Researcher: Our target is the GatB/YqeY domain-containing protein from a Chloroflexota bacterium, and the site is awkward: helices that mix greasy side chains with many long, positively charged ones. A binder has to cover the grease and still answer the charge. We start from a nanobody.
Target sequence: MGLKEQLSIDLKDAMRNKDSVKRTLLRTLMAEVRNAEIDKKSELDDAGIIGVLSKQSQQRKDSAEAFREAGRQDLVDVELGKSR
Starting nanobody sequence: QVQLQESGGGLVQAGGSLRLSCAASGGTDSILVMAWFRQAPGKAREFAAGIIIIGGAADYEDSVKGRFTISRDNAKNTMYLQMNSLKPEDTAVYYCAAMDMERGGEIDDESDYDYWGKGTQVTVSS

In silico complex, binder last:
């Protein structure tokens, strides 16, 4: 089972179990995978999906650092809580 | 706008099989989930089966699990519901529905689906 299929299963489970935080995170990841596949004009393999996940994780860390520099600790906590 | 068109409904004897199709057109790149809901006479519309478009994970209501199979042809933007071992209680109008990526709601909650077909009648005689 590839990583794309596993993420799909996790999203389905989150949607069934009413886990809104996990559902939102996984929906965002799936949207990024779709956008990357459109840009590449081909399906991503596992390495490509790991690249999307790694980029998204870094974006959350960068956002938390920007909020910390602006003195918004409450937003830092929210942003880091969205990381996988 | 996304448009959904069901086909494949009809009359079948108990124990028989049918395959429903749902063709999607319009802005289909934004679809997160496609699903089948059904409404039996005098009852509320209920979830039957759904499929996550990216990755293909499927979900089923307990009453159809093992008998119904949802699938999708990526190249044709068409979803299918293979219904085997049909029972009289499967008699219903079957609706194709699609959930936009923006929503991301519950897979079995009809209020979280943004686009709906007109429905196709399935009648299972004893």
């Amino acid at each position: 089972m590839g990583l794309k299929e596993q993420l799909s299963i996790d999203l389905k489970d989150a949607m069934r179990n009413k886990d809104s935080v996990k559902r939102t995170l996984l929906r965002t990841l799936m949207a990024e995978v779709r956008n990357a596949e459109i840009d590449k004009k081909s399906e991503l393999d596992d390495a490509g999906i790991i690249g999307v996940l790694s980029k998204q994780s870094q974006q959350r860390k960068d956002s938390a650092e920007a909020f910390r520099e602006a003195g918004r600790q409450d937003l830092v906590d929210v942003e880091l809580g969205k990381s996988r | 706008q996304v448009q959904l068109q069901e086909s494949g409904g009809g009359l079948v004897q108990a124990g028989g099989s049918l395959r429903l199709s749902c063709a999607a057109s319009g802005g289909t790149d934004s679809i997160l989930v496609m699903a089948w809901f059904r409404q039996a006479p005098g009852k509320a519309r209920e979830f039957a089966a759904g499929i996550i478009i990216i990755g293909g994970a499927a979900d089923y209501e307990d009453s159809v699990k093992g008998r119904f199979t949802i699938s999708r042809d990526n190249a044709k933007n068409t979803m299918y519901l293979q219904m085997n071992s049909l029972k009289p209680e499967d008699t219903a109008v079957y609706y194709c529905a699609a959930m936009d990526m923006e929503r991301g709601g519950e897979i079995d909650d009809e209020s979280d689906y943004d686009y709906w077909g007109k429905g196709t009648q399935v009648t299972v005689s004893s």

Modeller: Every structure and binding result here is computed, not measured, so treat each as a prediction rather than a laboratory finding. On the target, Leu11, Met15, Met30 and Ala31 supply grease, while Lys4, Lys12, Arg16, Lys18, Arg23, Arg27 and Arg34 supply positive charge. The binder meets them with all three of its variable loops, CDR1 to CDR3.

Researcher: The first step pairs D29W in CDR1 with M99V in CDR3. Asp29 forms a salt bridge with the target's Arg34, and Met99 sits against its Met15. Is the double variant worth pursuing for binding?

Modeller: No, it's predicted to bind worse. Trp29 only grazes Arg34, Asn35 and Ile38, and Val99 holds nothing steadily. Gly104 also loses its backbone hydrogen bond to Arg23, though Glu106 gains a salt bridge with Lys18. A lost charge pair and a shortened side chain probably both matter, but the step can't separate them.

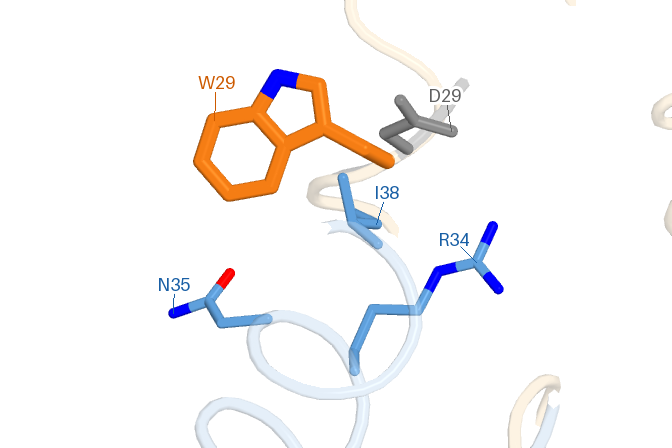
D29W near the target's Arg34, Asn35 and Ile38, with the old side chain gray, the new one orange and the target's residues blue. These views use one predicted model apiece and draw its polar contacts as dashes; the description keeps to bonds found in a majority of the models.

Researcher: So the start remains the current lead. Next come D59Q in CDR2 and E102W in CDR3. Asp59 lies along Lys12 and forms a salt bridge with Arg16; Glu102 just brushes Arg27. Is this an improvement over the current lead for binding the target?

Modeller: No, the model expects a large setback. It finds no placement it can trust, so there are no new contacts to read. One plausible reason is that both swaps remove negative charge facing a basic surface.

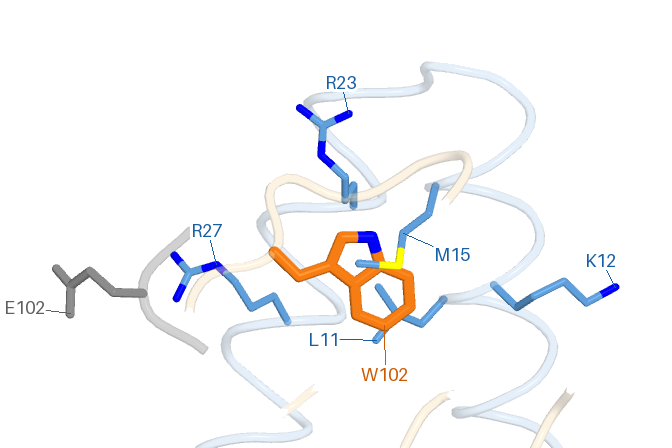
E102W laid onto the earlier design's pose, near the target's Leu11, Lys12, Met15, Arg23 and Arg27.

Researcher: Now two tryptophans in CDR3, M99W and M101W. Met99 touches Met15; Met101 covers Ala31 and Arg34, and its backbone hydrogen-bonds to Arg27. What's the predicted binding outcome?

Modeller: A large reduction. Trp99 still meets Met15, and Trp101 keeps Ala31 and the backbone bond but loses Arg34. Ile52 picks up Met15, while Gly104's backbone bond to Arg23 disappears. Two bulky rings may be crowding the loop, though neither was tried alone.

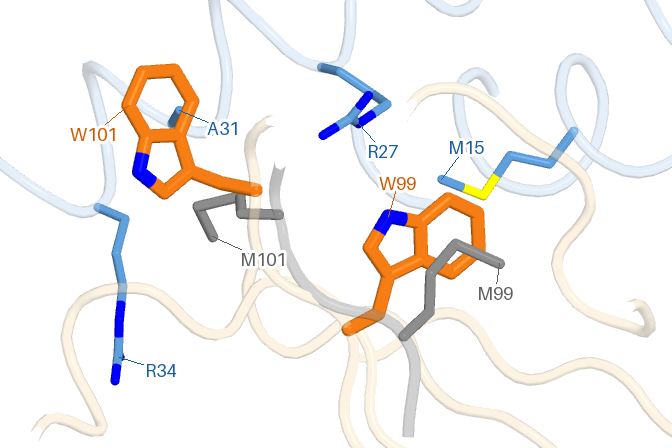
M99W and M101W near the target's Met15, Arg27, Ala31 and Arg34.

Researcher: The start still leads. This step joins V33K in CDR1 to I52L in CDR2. Val33 rests on Met15, and Ile52 on Ser8, Leu11 and Lys12. Is the variant worth pursuing for binding?

Modeller: No, it's predicted to bind far worse, again without a reliable pose. Lys33 is the likelier culprit, since it brings a positive charge to a greasy contact on an already basic site. Leucine at 52 stays greasy and similar in size, but this step alone can't clear it.

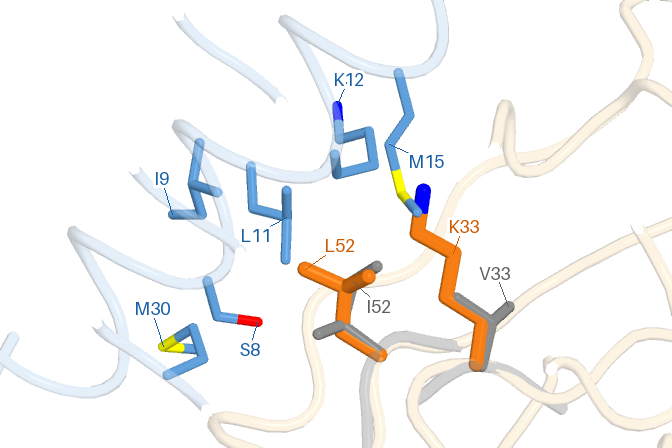
V33K and I52L laid onto the earlier design's pose, near the target's Ser8, Ile9, Leu11, Lys12, Met15 and Met30.

Researcher: Then two small residues at the edge: A58V in CDR2 and G105S in CDR3. Ala58 skims Lys12, and Gly105 skims Met15 and Arg23. Is this an improvement over the current lead?

Modeller: No, it's predicted to be on par. Val58 and Ser105 make the same slight contacts as before, which fits a result that hardly moves.

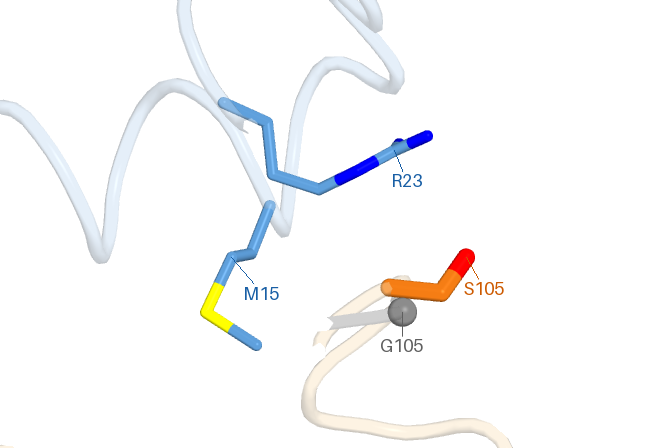
G105S near the target's Met15 and Arg23.

Researcher: The start stays in front. The next swaps are D100L and E106Y, both in CDR3. Asp100 has no steady contact with the target, while Glu106 lies against Lys18 and forms a salt bridge with Arg23. What's the predicted binding outcome?

Modeller: An improvement, so both swaps carry forward into the current lead. Tyr106 now covers Met15, Lys18 and Arg23, Asp59 adds contact with Arg16, and Asp108 forms a salt bridge with Lys18. The costs are Asp29's salt bridge with Arg34 and Leu32's contact with Arg27. An aromatic ring can plausibly serve grease and long basic side chains together. Leu100 still touches nothing steadily, so its share is unknown.

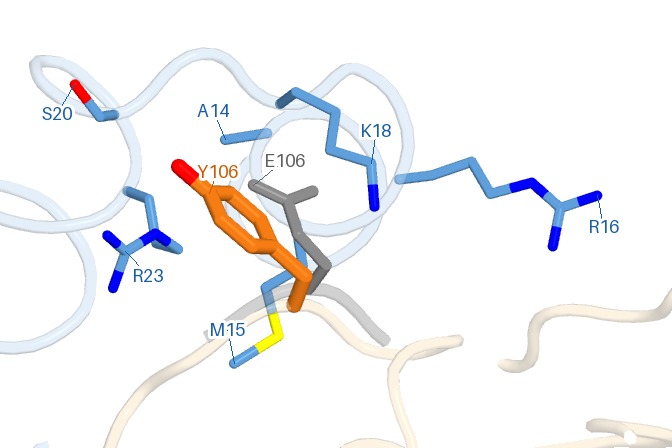
E106Y near the target's Ala14, Met15, Arg16, Lys18, Ser20 and Arg23.

Researcher: From that lead, A58T comes with Y106E, which restores the starting residue at 106. Ala58 skims Lys12; Tyr106 has the three contacts you just described. Is the variant worth pursuing for binding?

Modeller: No, it's predicted to bind worse. Glu106 keeps only Lys18, and Thr58 skims Lys12 much as alanine did. Leu32 trades Leu11 for Arg27, while Tyr60's backbone and Asp108 gain bonds to Arg16. Those gains don't seem to make up for the lost aromatic surface.

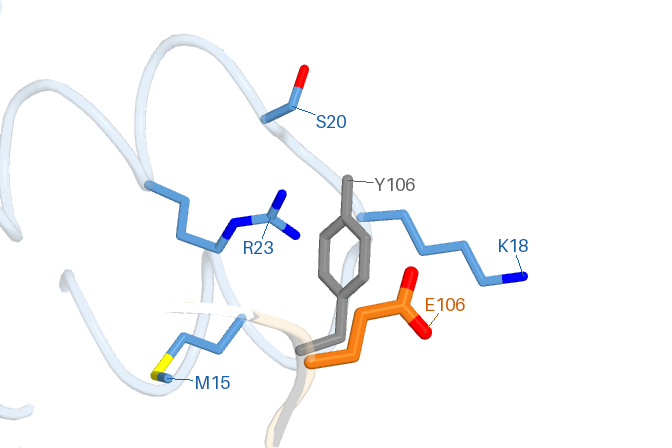
Y106E near the target's Met15, Lys18, Ser20 and Arg23.

Researcher: Tyr106 stays, then. Next are I52E and A57M, both in CDR2. In the current lead Ile52 presses on Lys12, and Ala57 sits on Ser8 and Ile9 with a backbone hydrogen bond to Ser8. Is this an improvement over the current lead?

Modeller: No, a large setback is predicted, with no dependable pose. Glutamate could in principle attract Lys12, but it also puts a charge where a greasy side chain sat, and methionine is much bigger than alanine. Either could be at fault.

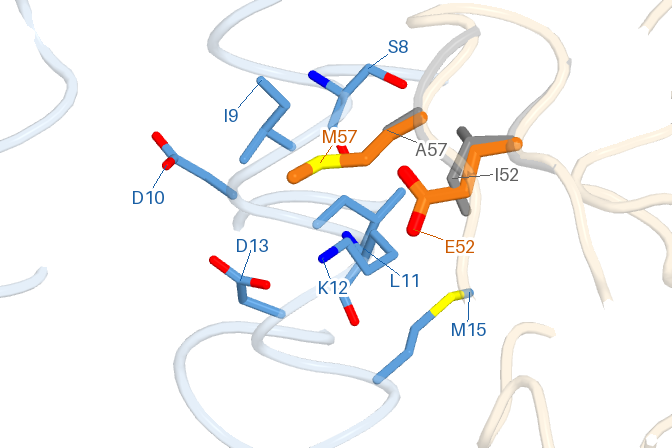
I52E and A57M laid onto the earlier design's pose, near the target's Ser8, Ile9, Asp10, Leu11, Lys12, Asp13 and Met15.

Researcher: Position 106 returns with Y106T, alongside S30T in CDR1. Ser30 merely brushes Arg34. What's the predicted binding outcome?

Modeller: A large reduction. Thr106 hydrogen-bonds to Arg23 but gives up Met15 and Lys18, and Thr30 has no steady contact. Asp29's backbone bond to Arg34 and Asp59's packing against Arg16 go too. Threonine is probably too small to cover what tyrosine covers.

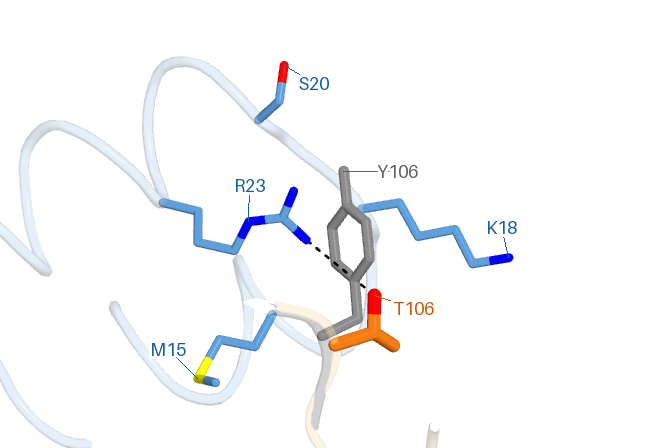
Y106T near the target's Met15, Lys18, Ser20 and Arg23.

Researcher: The lead is still the one with D100L and E106Y. Now G55T in CDR2 and M101F in CDR3. Gly55 skims Lys4, Glu5 and Ser8; Met101 covers Ala31 and Arg34, with its backbone bonded to Arg27. Is the variant worth pursuing for binding?

Modeller: No, it's predicted to bind worse, despite some local gains. Thr55 settles on Lys4 and Ser8 and hydrogen-bonds to Ser8, while Phe101 reaches Met30, Ala31 and Arg34. But the backbone bonds from Met101 to Arg27, and from Ile54 and Gly56 to Ser8, all vanish. That loss of polar contacts may outweigh the added packing.

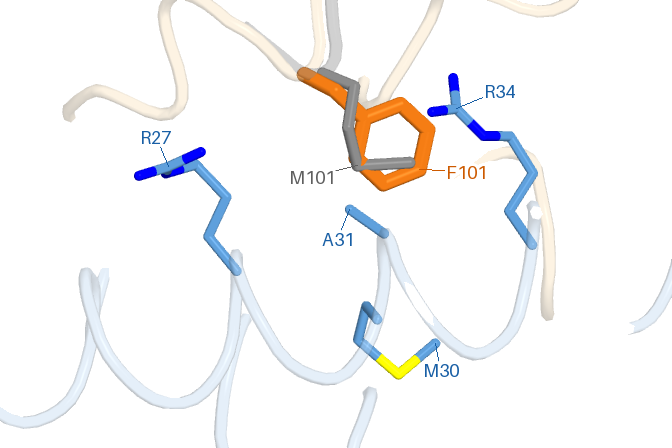
M101F near the target's Arg27, Met30, Ala31 and Arg34.

Researcher: Two isoleucines become leucines next: I31L in CDR1 and I52L in CDR2. Ile31 brushes Arg34, and Ile52 rests on Lys12. Is this an improvement over the current lead for binding the target?

Modeller: Yes, a predicted improvement, and both swaps join D100L and E106Y in the current lead. Leu52 spreads over Ser8, Leu11 and Lys12, and Ala57 gains Lys12. Leu31 has no steady contact. The different branching of leucine may suit position 52, but the pair was tried together. This result also makes V33K the stronger suspect in the earlier failure with I52L.

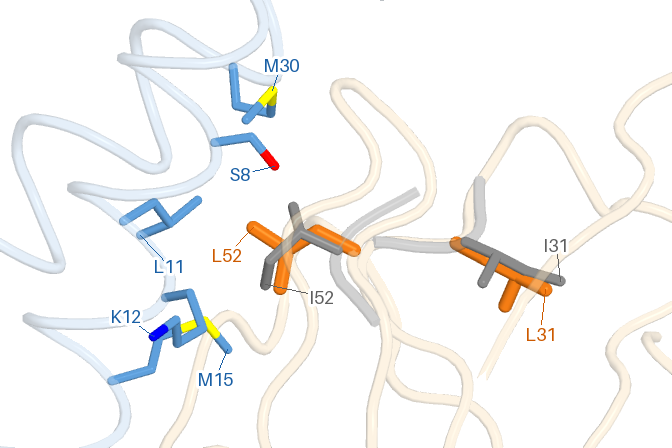
I31L and I52L near the target's Ser8, Leu11, Lys12, Met15 and Met30.

Researcher: Against that lead, we try D59L in CDR2 and G104A in CDR3. Asp59 packs along Lys12 and Arg16 and forms a salt bridge with Arg16; Gly104's backbone bonds to Arg23. What's the predicted binding outcome?

Modeller: A large reduction. Leu59 still lies on Lys12 and Arg16, but the salt bridge is gone. Ala104 keeps its backbone bond and adds Arg27. Elsewhere, Tyr106 loses Met15 and Met101 loses Met30. The missing negative charge at 59 is a likely cause, though the alanine may contribute.

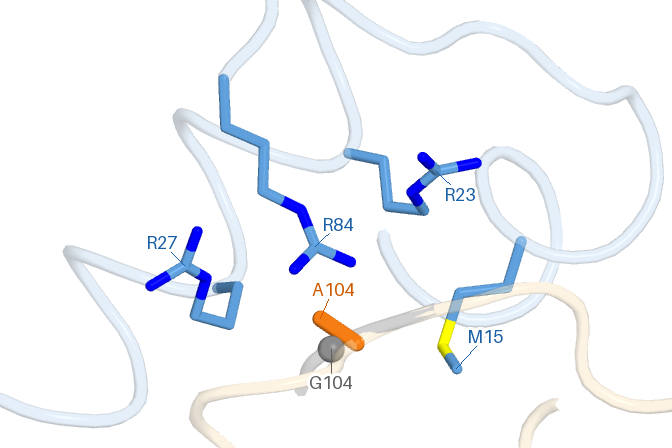
G104A near the target's Met15, Arg23, Arg27 and Arg84.

Researcher: Position 59 again, with D59V, plus L32V in CDR1. Leu32 lies on Leu11 and Met15. Is the variant worth pursuing for binding?

Modeller: No, it's predicted to bind far worse, and no pose can be trusted. Valine can't pair with Arg16, and at 32 it is shorter than leucine. Glutamine, leucine and valine have now all failed at 59, each with a different partner.

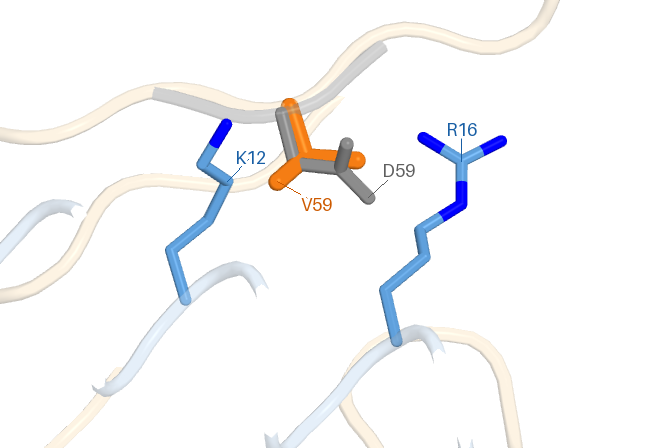
D59V near the target's Lys12 and Arg16.

Researcher: The next step puts two starting residues back, L52I and Y106E. Leu52 covers Ser8, Leu11 and Lys12; Tyr106 covers Met15, Lys18 and Arg23. Is this an improvement over the current lead?

Modeller: No, a large setback is predicted. Ile52 keeps all three contacts, while Glu106 holds only Lys18, now through a salt bridge as well. Ile107 loses its backbone-to-backbone bond with Met15, and Asp108 its salt bridge with Lys18. The contacts point more to losing the tyrosine than to the isoleucine.

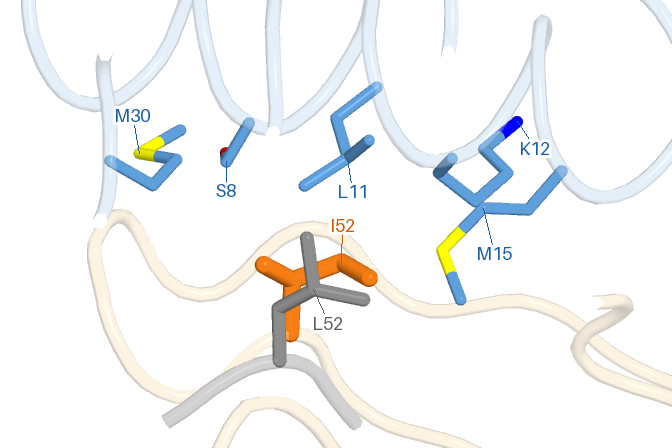
L52I near the target's Ser8, Leu11, Lys12, Met15 and Met30.

Researcher: Y106E appears once more, now with G104R, where Gly104's backbone bonds to Arg23. What's the predicted binding outcome?

Modeller: A large reduction. Arg104 loses that bond and leaves its positive charge close to Arg23, which probably repels it. Glu106 again keeps only Lys18. Asp29 regains its salt bridge with Arg34, but Leu32 loses Leu11 and Met101 loses Met30.

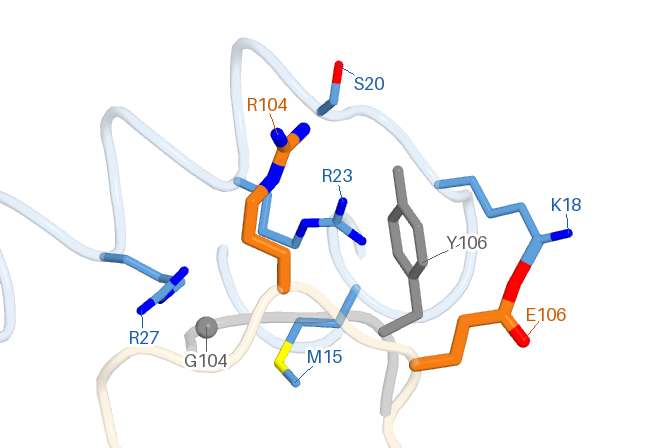
G104R and Y106E near the target's Met15, Lys18, Ser20, Arg23 and Arg27.

Researcher: The four-swap lead holds. Now D29I in CDR1 with I107T in CDR3. Asp29 sits on Ile38 with a backbone bond to Arg34; Ile107 packs on Met15 and Arg16 and shares a backbone-to-backbone bond with Met15. Is the variant worth pursuing for binding?

Modeller: No, it's predicted to bind far worse. Ile29 keeps both of its contacts. Thr107 still touches Met15 but loses Arg16 and the backbone bond, so the smaller, more polar residue at 107 is the likelier problem.

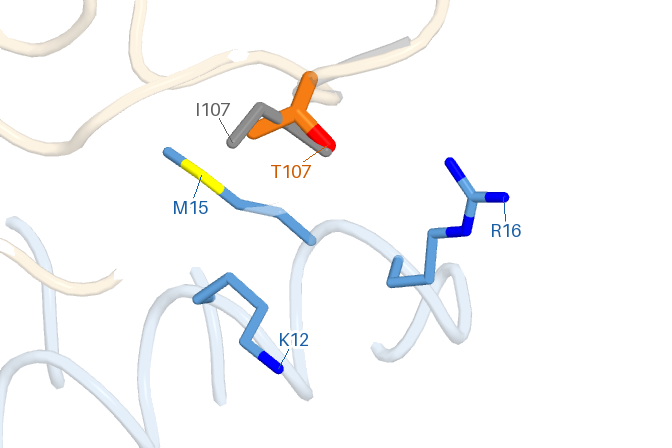
I107T near the target's Lys12, Met15 and Arg16.

Researcher: And D29Q with R103W in CDR3? Asp29's contacts are as before, and Arg103 only brushes Arg23. Is this an improvement over the current lead?

Modeller: No, it's predicted to be a step backward. Gln29 keeps both contacts, Trp103 finds no steady one, and Leu32 loses Leu11. These changes are small and don't clearly explain the drop.

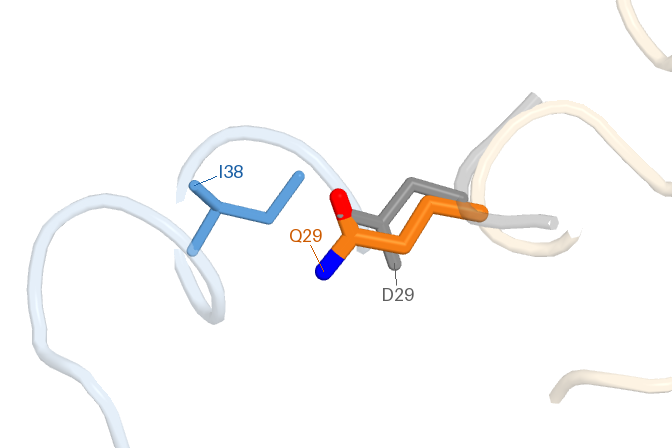
D29Q near the target's Ile38.

Researcher: That was the last step. Which design stands, and how does it compare with the start?

Modeller: The one carrying I31L, I52L, D100L and E106Y, predicted to bind far better than the start, with a confidently modelled interface.
Final nanobody sequence: QVQLQESGGGLVQAGGSLRLSCAASGGTDSLLVMAWFRQAPGKAREFAAGILIIGGAADYEDSVKGRFTISRDNAKNTMYLQMNSLKPEDTAVYYCAAMLMERGGYIDDESDYDYWGKGTQVTVSS

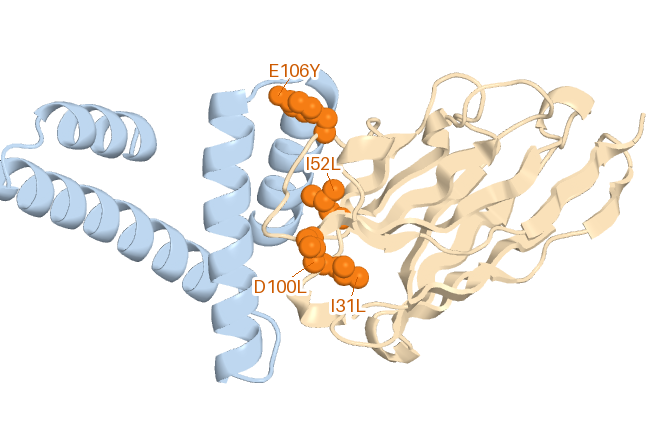
The whole complex, with the target pale blue, the binder pale orange and the side chains that differ from the start shown as orange spheres.

Researcher: What does this target want from a binder?

Modeller: The predictions favor a greasy core ringed by well-placed negative charge. At 106 they favor an aromatic tyrosine over Met15, Lys18 and Arg23; glutamate and threonine did worse in every pairing. At 59 they favor aspartate, to pair with Arg16, since every neutral replacement came with a large predicted loss.

Position 52 wants a greasy side chain, probably leucine, over Ser8, Leu11 and Lys12. Leu32, Val33, Met99 and Ile107 supply grease around Met15, and Met101 covers Met30, Ala31 and Arg34. Changes at all five came with losses, but always in company, so their individual weight is uncertain. Small residues look sensible at 57 and 104, where the backbone bonds to Ser8 and Arg23. Position 58 tolerates valine, and 105 serine.

What to avoid is added positive charge at 33 or 104, loss of the negative charge at 59, and extra bulk at 99 and 101, where the tryptophan pair fared badly. A new contact isn't enough by itself: several losing swaps gained one while neighbouring contacts fell away.